The target is a YCII-related domain-containing protein from Alphaproteobacteria.

Target sequence: MKPRFVLVVASSPKPGRESEYAEWYDLVHLPDVCKAKGVLNGRRLIALDSSPATPPGAQISVFDLDVEDPAAVMAEIMERTRSGEFGSSDSVDSASVKIWYYKPA

Starting nanobody, numbered sequentially along the chain: QVQLQESGGGLVQAGGSLRLSCVASGRTISNDFMVWFRQAPGKERKFVAAILNENTFYAESVKGRFTISRDNAKNTVHLQMNSLKPEDTAVYYCHSFSLSTRESYWGKGTQVTVSS

Backbone model:
């Protein structure tokens, strides 16, 4: 199915907490984000050392969205995290987080 | 003690502009997820715009008209509101959220009224 939008998130763990970050991301964060309205799926991608250009982060996540406004997805994720329904992790380097919206051509 | 204080609201004619500010004290907000919400009478509080690091986010209804920015030296977030419409009338709230600690704080709000 062709999504209306794609959410791309780059992020990095705090130094020395790579395993904690990866475990939380895969077991908690990805499932939580996929509960938000209109999020169809998500996956985490790890930057390869062989990349010819500098990756935007150690990892990116890609989420297919069926929504009218991708920013509403971010607002829902933030609210459900603030309320404690969605998990959060101190292993994330919060300064590293970058977010993009794309759409199929 | 953490406090967020909004300012810059007021009464403006449709098509006009306002600049809201949110000054934080008691914590540094440079890496917080900073959000503007608005609430019209009898309506739910709705997302307007947010900033995290260099990343900015806008509700579809305000894209191209509103601009969020951050001045880390003054520990302040701004919302520039151009081409204002009567439907933008609401109390505007500043909200900070730490992704790492899950601490969040709300400002008291500033009224924006857009007349025809």
């Amino acid at each position: 199915m062709k999504p209306r939008f794609v959410l791309v998130v780059a992020s990095s763990p705090k130094p020395g907490r790579e395993s904690e970050y990866a475990e939380w991301y895969d077991l908690v964060h990805l499932p939580d984000v996929c509960k938000a309205k209109g999020v169809l799926n998500g996956r985490r991608l790890i930057a390869l050392d062989s990349s010819p250009a500098t990756p935007p982060g150690a990892q990116i996540s890609v989420f297919d969205l069926d929504v009218e406004d991708p920013a509403a997805v971010m607002a829902e994720i933030m609210e459900r995290t603030r309320s404690g329904e969605f998990g959060s992790s101190d292993s994330v380097d919060s300064a590293s987080v970058k977010i993009w919206y794309y759409k199929p051509a | 003690q953490v406090q967020l204080q909004e300012s810059g609201g007021g009464l403006v004619q449709a098509g006009g502009s306002l600049r809201l500010s949110c000054v934080a004290s008691g914590r540094t907000i440079s890496n917080d997820f900073m959000v503007w919400f608005r609430q019209a009478p009898g309506k739910e509080r709705k997302f307007v715009a947010a900033i995290l690091n260099e990343n900015t986010f806008y509700a579809e209804s305000v894209k191209g008209r509103f601009t969020i920015s951050r001045d880390n030296a003054k520990n302040t977030v701004h919302l520039q509101m151009n081409s204002l419409k009567p439907e933008d009338t609401a109390v505007y709230y500043c909200h900070s959220f730490s992704l790492s600690t899950r601490e969040s704080y709300w400002g008291k709000g500033t009224q924006v009224t857009v007349s025809s």

All structures and binding outcomes here are computed, not measured.

## Variant 1: N55S/S100N

In the binder's CDR2, Asn55 hydrogen-bonds to the backbone of target Val97 and Ile99 and touches Lys98. In CDR3, Ser100 rests against target Asp90. The predicted outcome is a large gain in binding, so this becomes the incumbent.

Ser55 keeps only the Ile99 contacts, while Asn100 adds hydrogen bonds to the backbone of target Ser89 and Val92. Its longer amide plausibly reaches groups that serine cannot, though the substitutions are not tested separately.

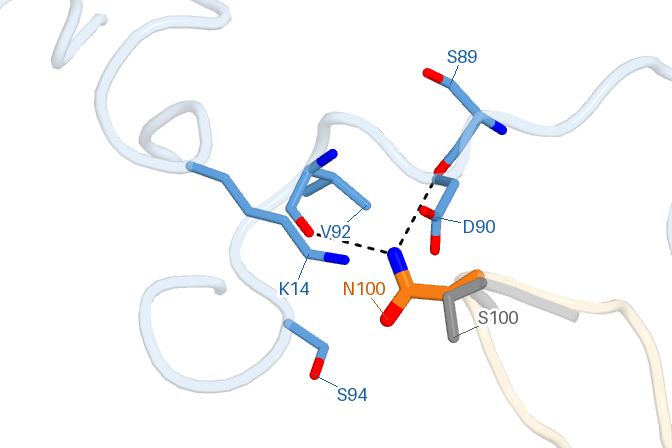
S100N near target Ser89, Asp90 and Val92, with the old side chain gray, the new one orange and target residues blue. These views use one predicted model apiece and draw its polar contacts as dashes; a bond that most other predictions lack is treated as absent in the text.

## Variant 2: F33M/N53R/Y58V

Binder Phe33 (CDR1) lies against target Met74 and Met78. Asn53 (CDR2) hydrogen-bonds to the target backbone at Ser94 and Val97, and Tyr58 grazes target Asp69 and Ala71. The predicted verdict is severe impairment.

No reliable pose emerges, so new contacts cannot be read. Arginine may be too long to reproduce Asn53's bonds.

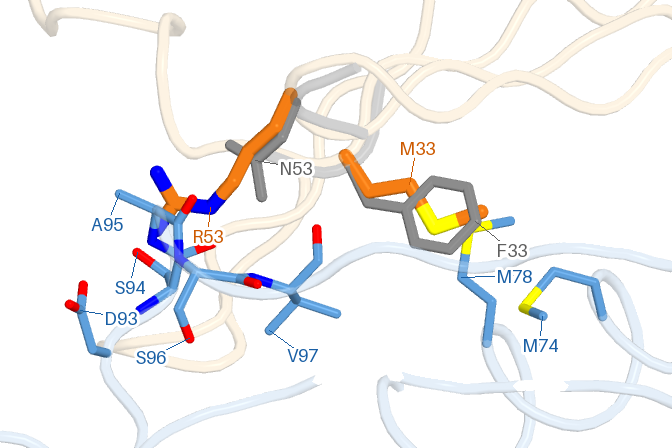
N53R and F33M laid onto the earlier pose, near target Met74, Met78, Ser94 and Val97.

## Variant 3: V35I/F57Y

Binder Val35 (CDR1) touches target Met78, and Phe57 (CDR2) sits against target Ile99 and Tyr101. The model judges the pair highly detrimental.

Both substitutions are conservative, yet the complex becomes uncertain. These hydrophobic contacts may lack room for an extra methyl or hydroxyl.

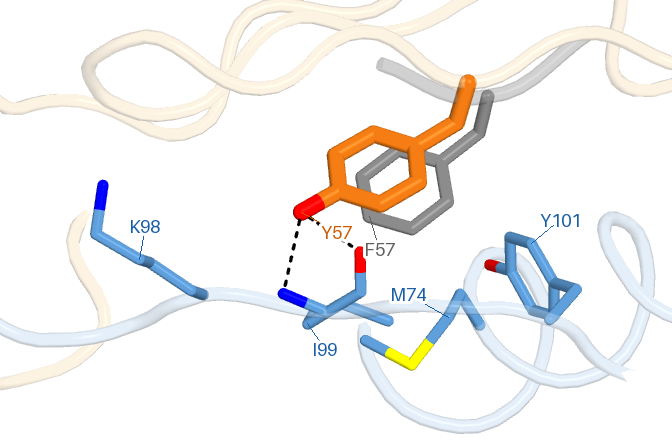
F57Y beside target Met74, Ile99 and Tyr101.

## Variant 4: L52R/F57E/N100S

Binder Leu52 (CDR2) contacts target Val97, Phe57 covers target Ile99 and Tyr101, and Asn100 bonds to the target's Ser89–Val92 loop. Predicted binding strength is far below the incumbent's.

The nanobody finds no convincing placement. Putting two charges against hydrophobic surface is probably costly, as may be shortening Asn100.

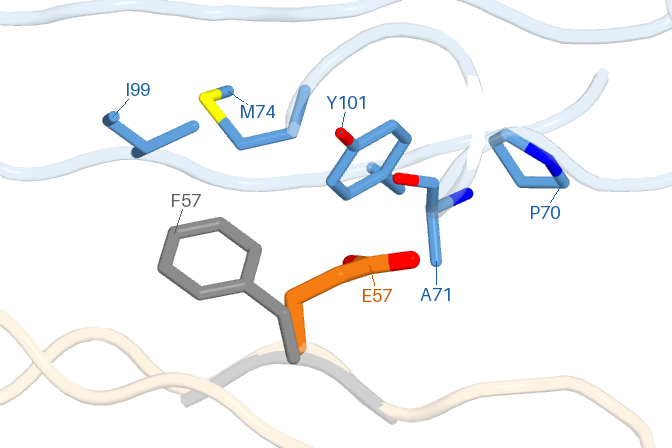
F57E laid onto the earlier pose, near target Met74, Ile99 and Tyr101.

## Variant 5: N53L/S104P

Binder Asn53 bonds to the backbone of target Ser94 and Val97, while Ser104 (CDR3) touches target Arg82. Binding is expected to be much poorer.

There is no dependable pose. Leucine is about asparagine's size but has no hydrogen-bonding side chain, and proline may distort CDR3.

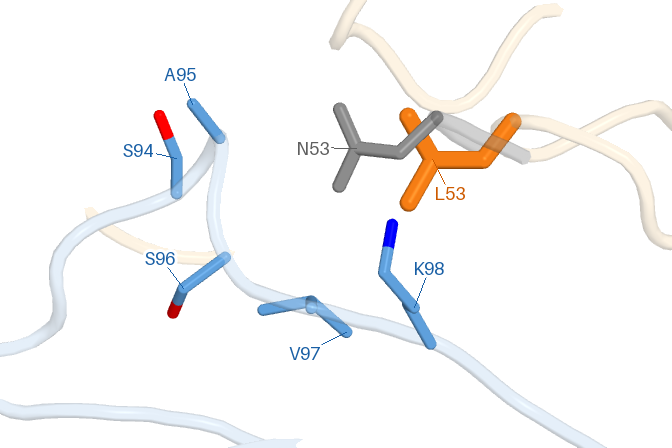
N53L beside target Ser94, Ala95 and Val97.

## Variant 6: L52V/F57Y

Binder Leu52 meets target Val97, and Phe57 meets target Ile99 and Tyr101. With these substitutions, modelled binding weakens sharply.

The interface is unresolved. Tyr57 now appears in two heavy losses, which casts suspicion on its hydroxyl, but the shorter Val52 could also contribute.

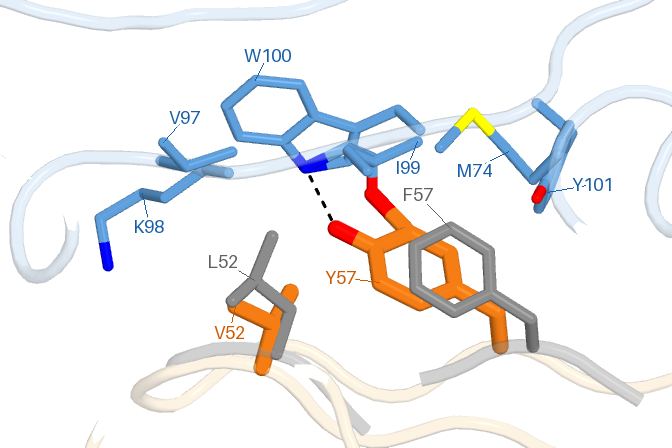
F57Y and L52V near target Val97, Ile99 and Tyr101.

## Variant 7: N31D/N100S

Binder Asn31 (CDR1) touches target Ser94 and Ala95, and Asn100 bonds to the backbone of target Ser89 and Val92. The computed outcome is a loss of binding.

Asp31 keeps the same neighbours, whereas Ser100 only brushes the loop. The missing hydrogen bonds are the likelier cause, although the new charge may matter.

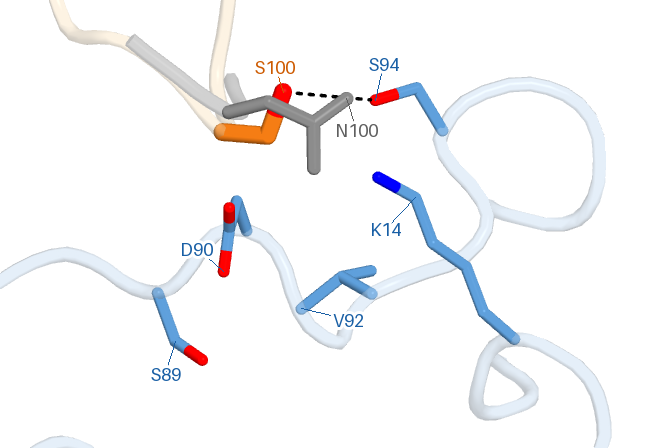
N100S beside target Ser89, Asp90 and Val92.

## Variant 8: L52F/N100H

Binder Leu52 leans on target Val97, and Asn100 engages the target's Ser89–Val92 loop. The prediction is major impairment.

No trustworthy complex forms. Either ring could crowd its site, and histidine may not match the amide's bonding geometry.

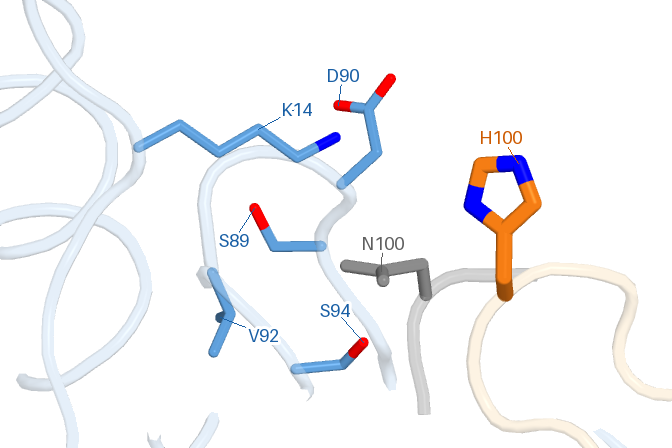
N100H near target Ser89, Asp90 and Val92.

## Variant 9: N53Y/R102Y

Binder Asn53 bonds to target Ser94 and Val97, while Arg102 (CDR3) lies along target Thr81, Gly84 and Ser88. The computed verdict is strongly detrimental.

The binding mode is unclear. Bulky tyrosines seem poor replacements for a compact amide and a flexible, charged chain.

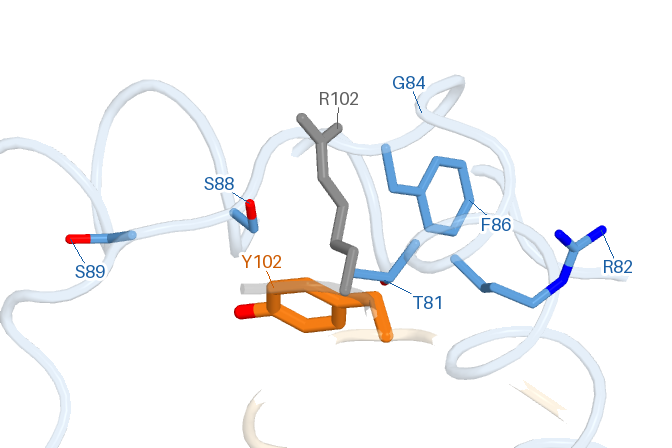
R102Y near target Thr81, Gly84 and Ser88.

## Variant 10: S55G/L99P

Binder Ser55 bonds to the backbone of target Ile99, and binder Leu99 (CDR3) touches target Val97. Modelled binding falls far below the incumbent's.

Without a credible pose, the cause is a guess: glycine removes a hydroxyl and loosens CDR2, while proline constrains CDR3.

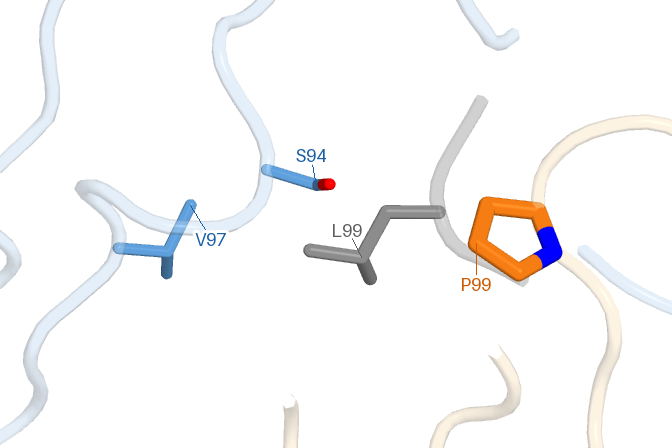
L99P beside target Ser94 and Val97.

## Variant 11: N31G/F97L

Binder Asn31 contacts target Ser94 and Ala95, and binder Phe97 (CDR3) sits against target Met78, Thr81 and Arg82. Binding is predicted to be better, making this the incumbent.

Gly31 hardly reaches the target, but Leu97 keeps all three helix contacts. Binder His95 now meets target Arg82, Leu99 meets target Ser94, and Asn100's backbone bonds to target Ser88. The smaller side chains may let CDR3 settle closer, though neither can take sole credit.

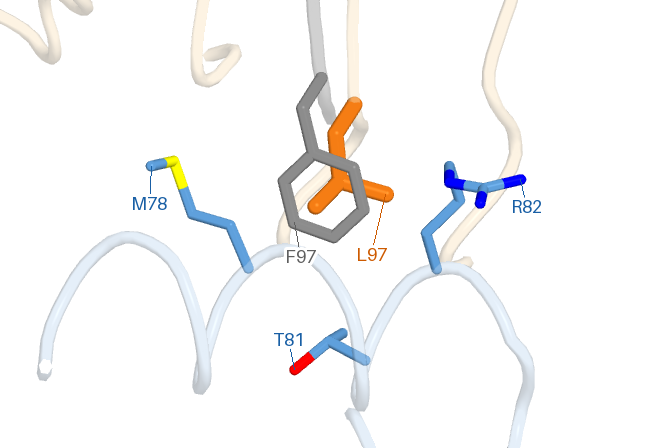
F97L against target Met78, Thr81 and Arg82.

## Variant 12: E54D/R102I

Binder Glu54 (CDR2) skims target Lys98. In the incumbent, Arg102 hydrogen-bonds to the backbone of target Gly84 and Phe86. With this pair, predicted binding drops steeply.

The pose is uncertain. Isoleucine lacks arginine's reach and polar tip, probably a bigger change than shortening a peripheral acid.

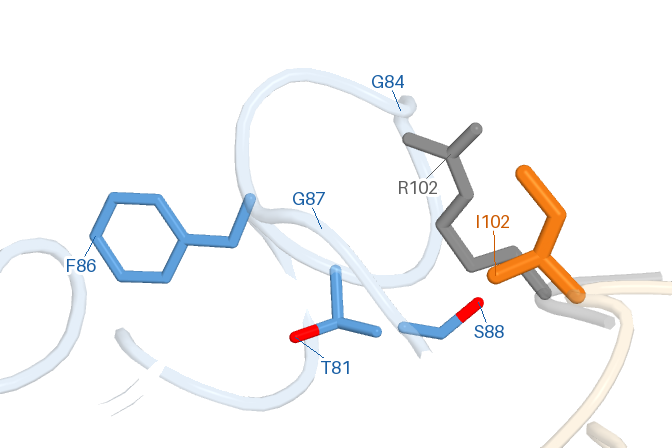
R102I near target Thr81, Gly84, Phe86 and Ser88.

## Variant 13: F33V/N53F

Binder Phe33 covers target Met74 and Met78, and Asn53 bonds to target Ser94 and Val97. The expected outcome is a large loss of binding.

No placement is convincing. Valine probably covers the methionines poorly, and phenylalanine cannot replace the amide's hydrogen bonds.

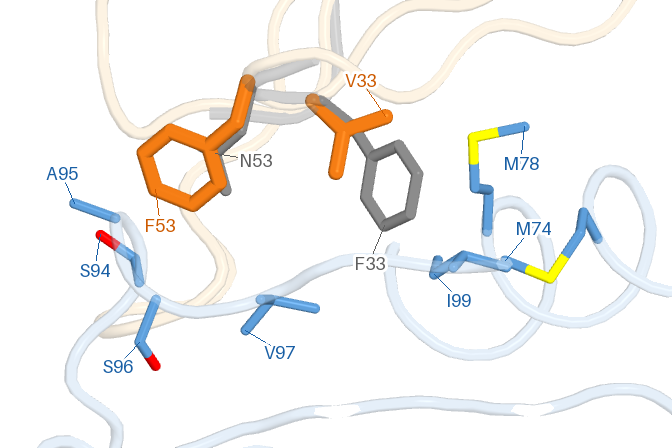
N53F and F33V laid onto the earlier pose, near target Met74, Met78, Ser94 and Val97.

## Variant 14: S55G/R102F

Binder Ser55 bonds to the backbone of target Ile99, and Arg102 to that of target Gly84 and Phe86. Severe impairment is predicted.

The model cannot settle on a complex. Both substitutions remove side-chain hydrogen-bond donors, so either could be responsible.

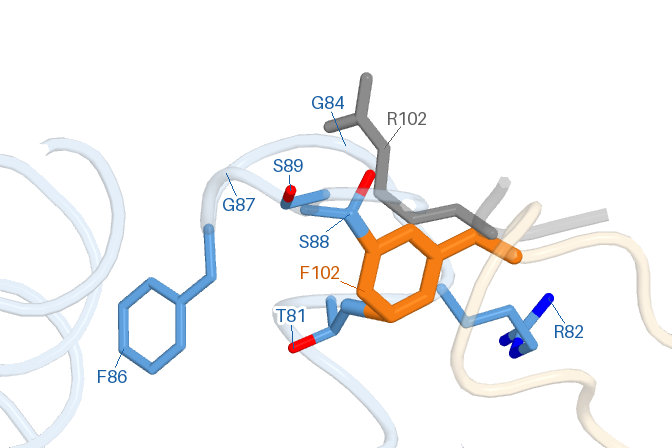
R102F near target Thr81, Gly84, Phe86 and Ser88.

## Variant 15: S55I/N100W

Binder Ser55 bonds to target Ile99, and Asn100 to target Ser88, Ser89 and Val92. The model finds the pair very detrimental.

No reliable interface remains. Large hydrophobic groups presumably fit badly where small polar ones approach the target backbone.

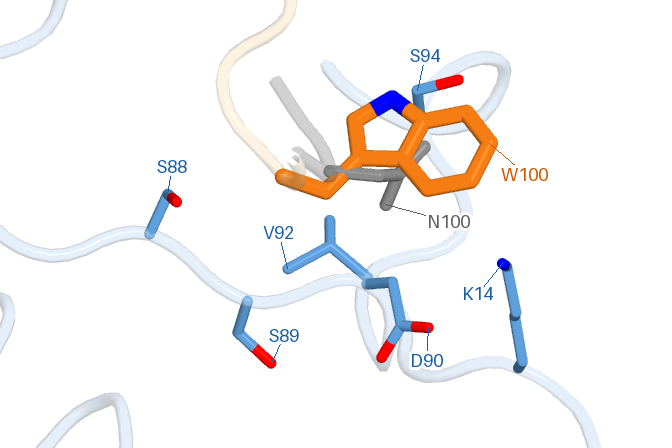
N100W beside target Ser88, Ser89, Asp90 and Val92.

## Variant 16: G31A/L52A/L99Q

Binder Gly31 grazes target Ser94, Leu52 touches target Val97, and Leu99 touches both. Computed binding is much weaker than the incumbent's.

The pose is again indeterminate. Replacing both leucines plausibly strips hydrophobic cover from target Val97.

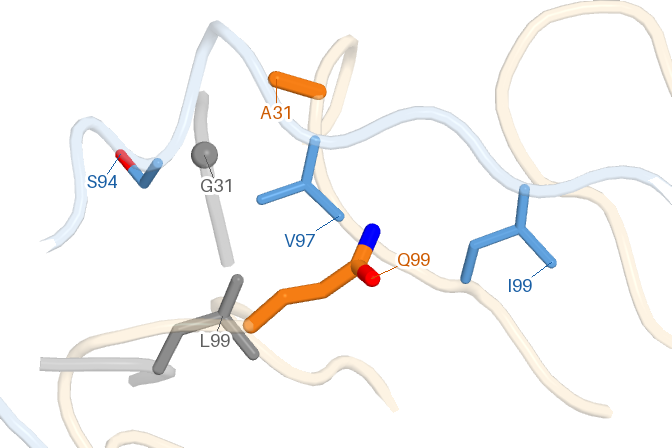
L99Q and G31A near target Ser94 and Val97.

## Variant 17: S30I/L99I/S104D

Binder Ser30 (CDR1) has no steady target contact, Leu99 touches target Ser94 and Val97, and Ser104 touches target Arg82. Binding is expected to be better, so this becomes the incumbent.

Binder Ile30 reaches target Ala95, binder Ile99 keeps only target Ser94, and Asp104 stays against target Arg82. Asn100 gains a hydrogen bond to target Ser94, while Arg102 loses its bonds to the target backbone. Added packing and complementary charge could explain the gain, although no salt bridge appears at Asp104.

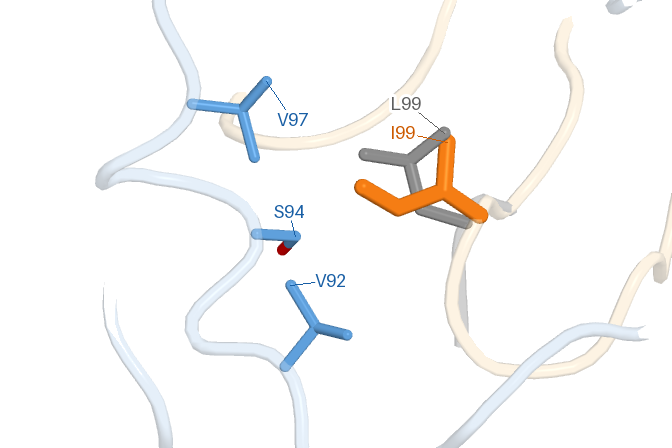
L99I near target Val92, Ser94 and Val97.

## Variant 18: F33I/N100S

Binder Phe33 spans target Met74 and Met78, while Asn100 bonds to target Ser88, Ser89, Asp90, Val92 and Ser94. With these substitutions, predicted binding weakens.

Ile33 touches only target Met78, and Ser100 keeps only the bond from its backbone to target Ser88. Binder Ile99 picks up target Val97, apparently too little to compensate.

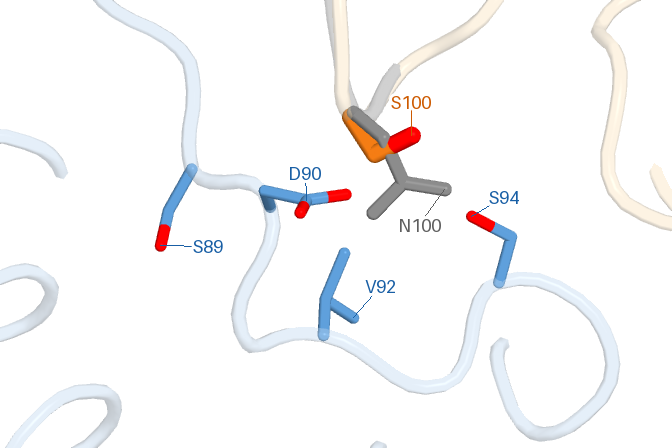
N100S beside target Ser89, Asp90, Val92 and Ser94.

## What the predictions favor

The best design is variant 17, carrying S30I/N31G/N55S/F97L/L99I/S100N/S104D. Its modelled interface is confident, and it is predicted to bind far better than the start.

Final sequence: QVQLQESGGGLVQAGGSLRLSCVASGRTIIGDFMVWFRQAPGKERKFVAAILNESTFYAESVKGRFTISRDNAKNTVHLQMNSLKPEDTAVYYCHSLSINTREDYWGKGTQVTVSS

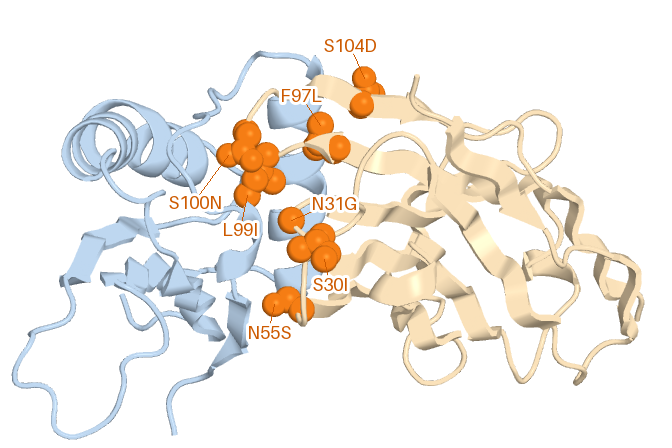
The final complex, with the target pale blue, the binder pale orange and side chains that differ from the start as orange spheres.

The predictions favor hydrophobic cover for the target's helix and strand. Binder Phe33, Phe47 and Leu97 surround target Met78, Leu52 meets target Val97, and Phe57 spans target Met74, Ile99 and Tyr101.

Exposed target backbone appears to want compact polar partners: binder Asn53 for target Ser94 and Val97, Ser55 for target Ile99, and Asn100 for the target's Ser88–Ser94 stretch. Around these, the best design places Ile30 on target Ala95, Arg102 along target Thr81, Gly84 and Ser88, Asp104 by target Arg82, and framework Lys63 in a salt bridge with target Asp69.

In the binder, the predictions argue against bulk at 53, 55 or 100, serine at 100, smaller residues at 33, polar or charged groups at 52 or 57, hydrophobic or aromatic replacements for Arg102, and proline in CDR3. Every variant combines substitutions, so these preferences remain inferences.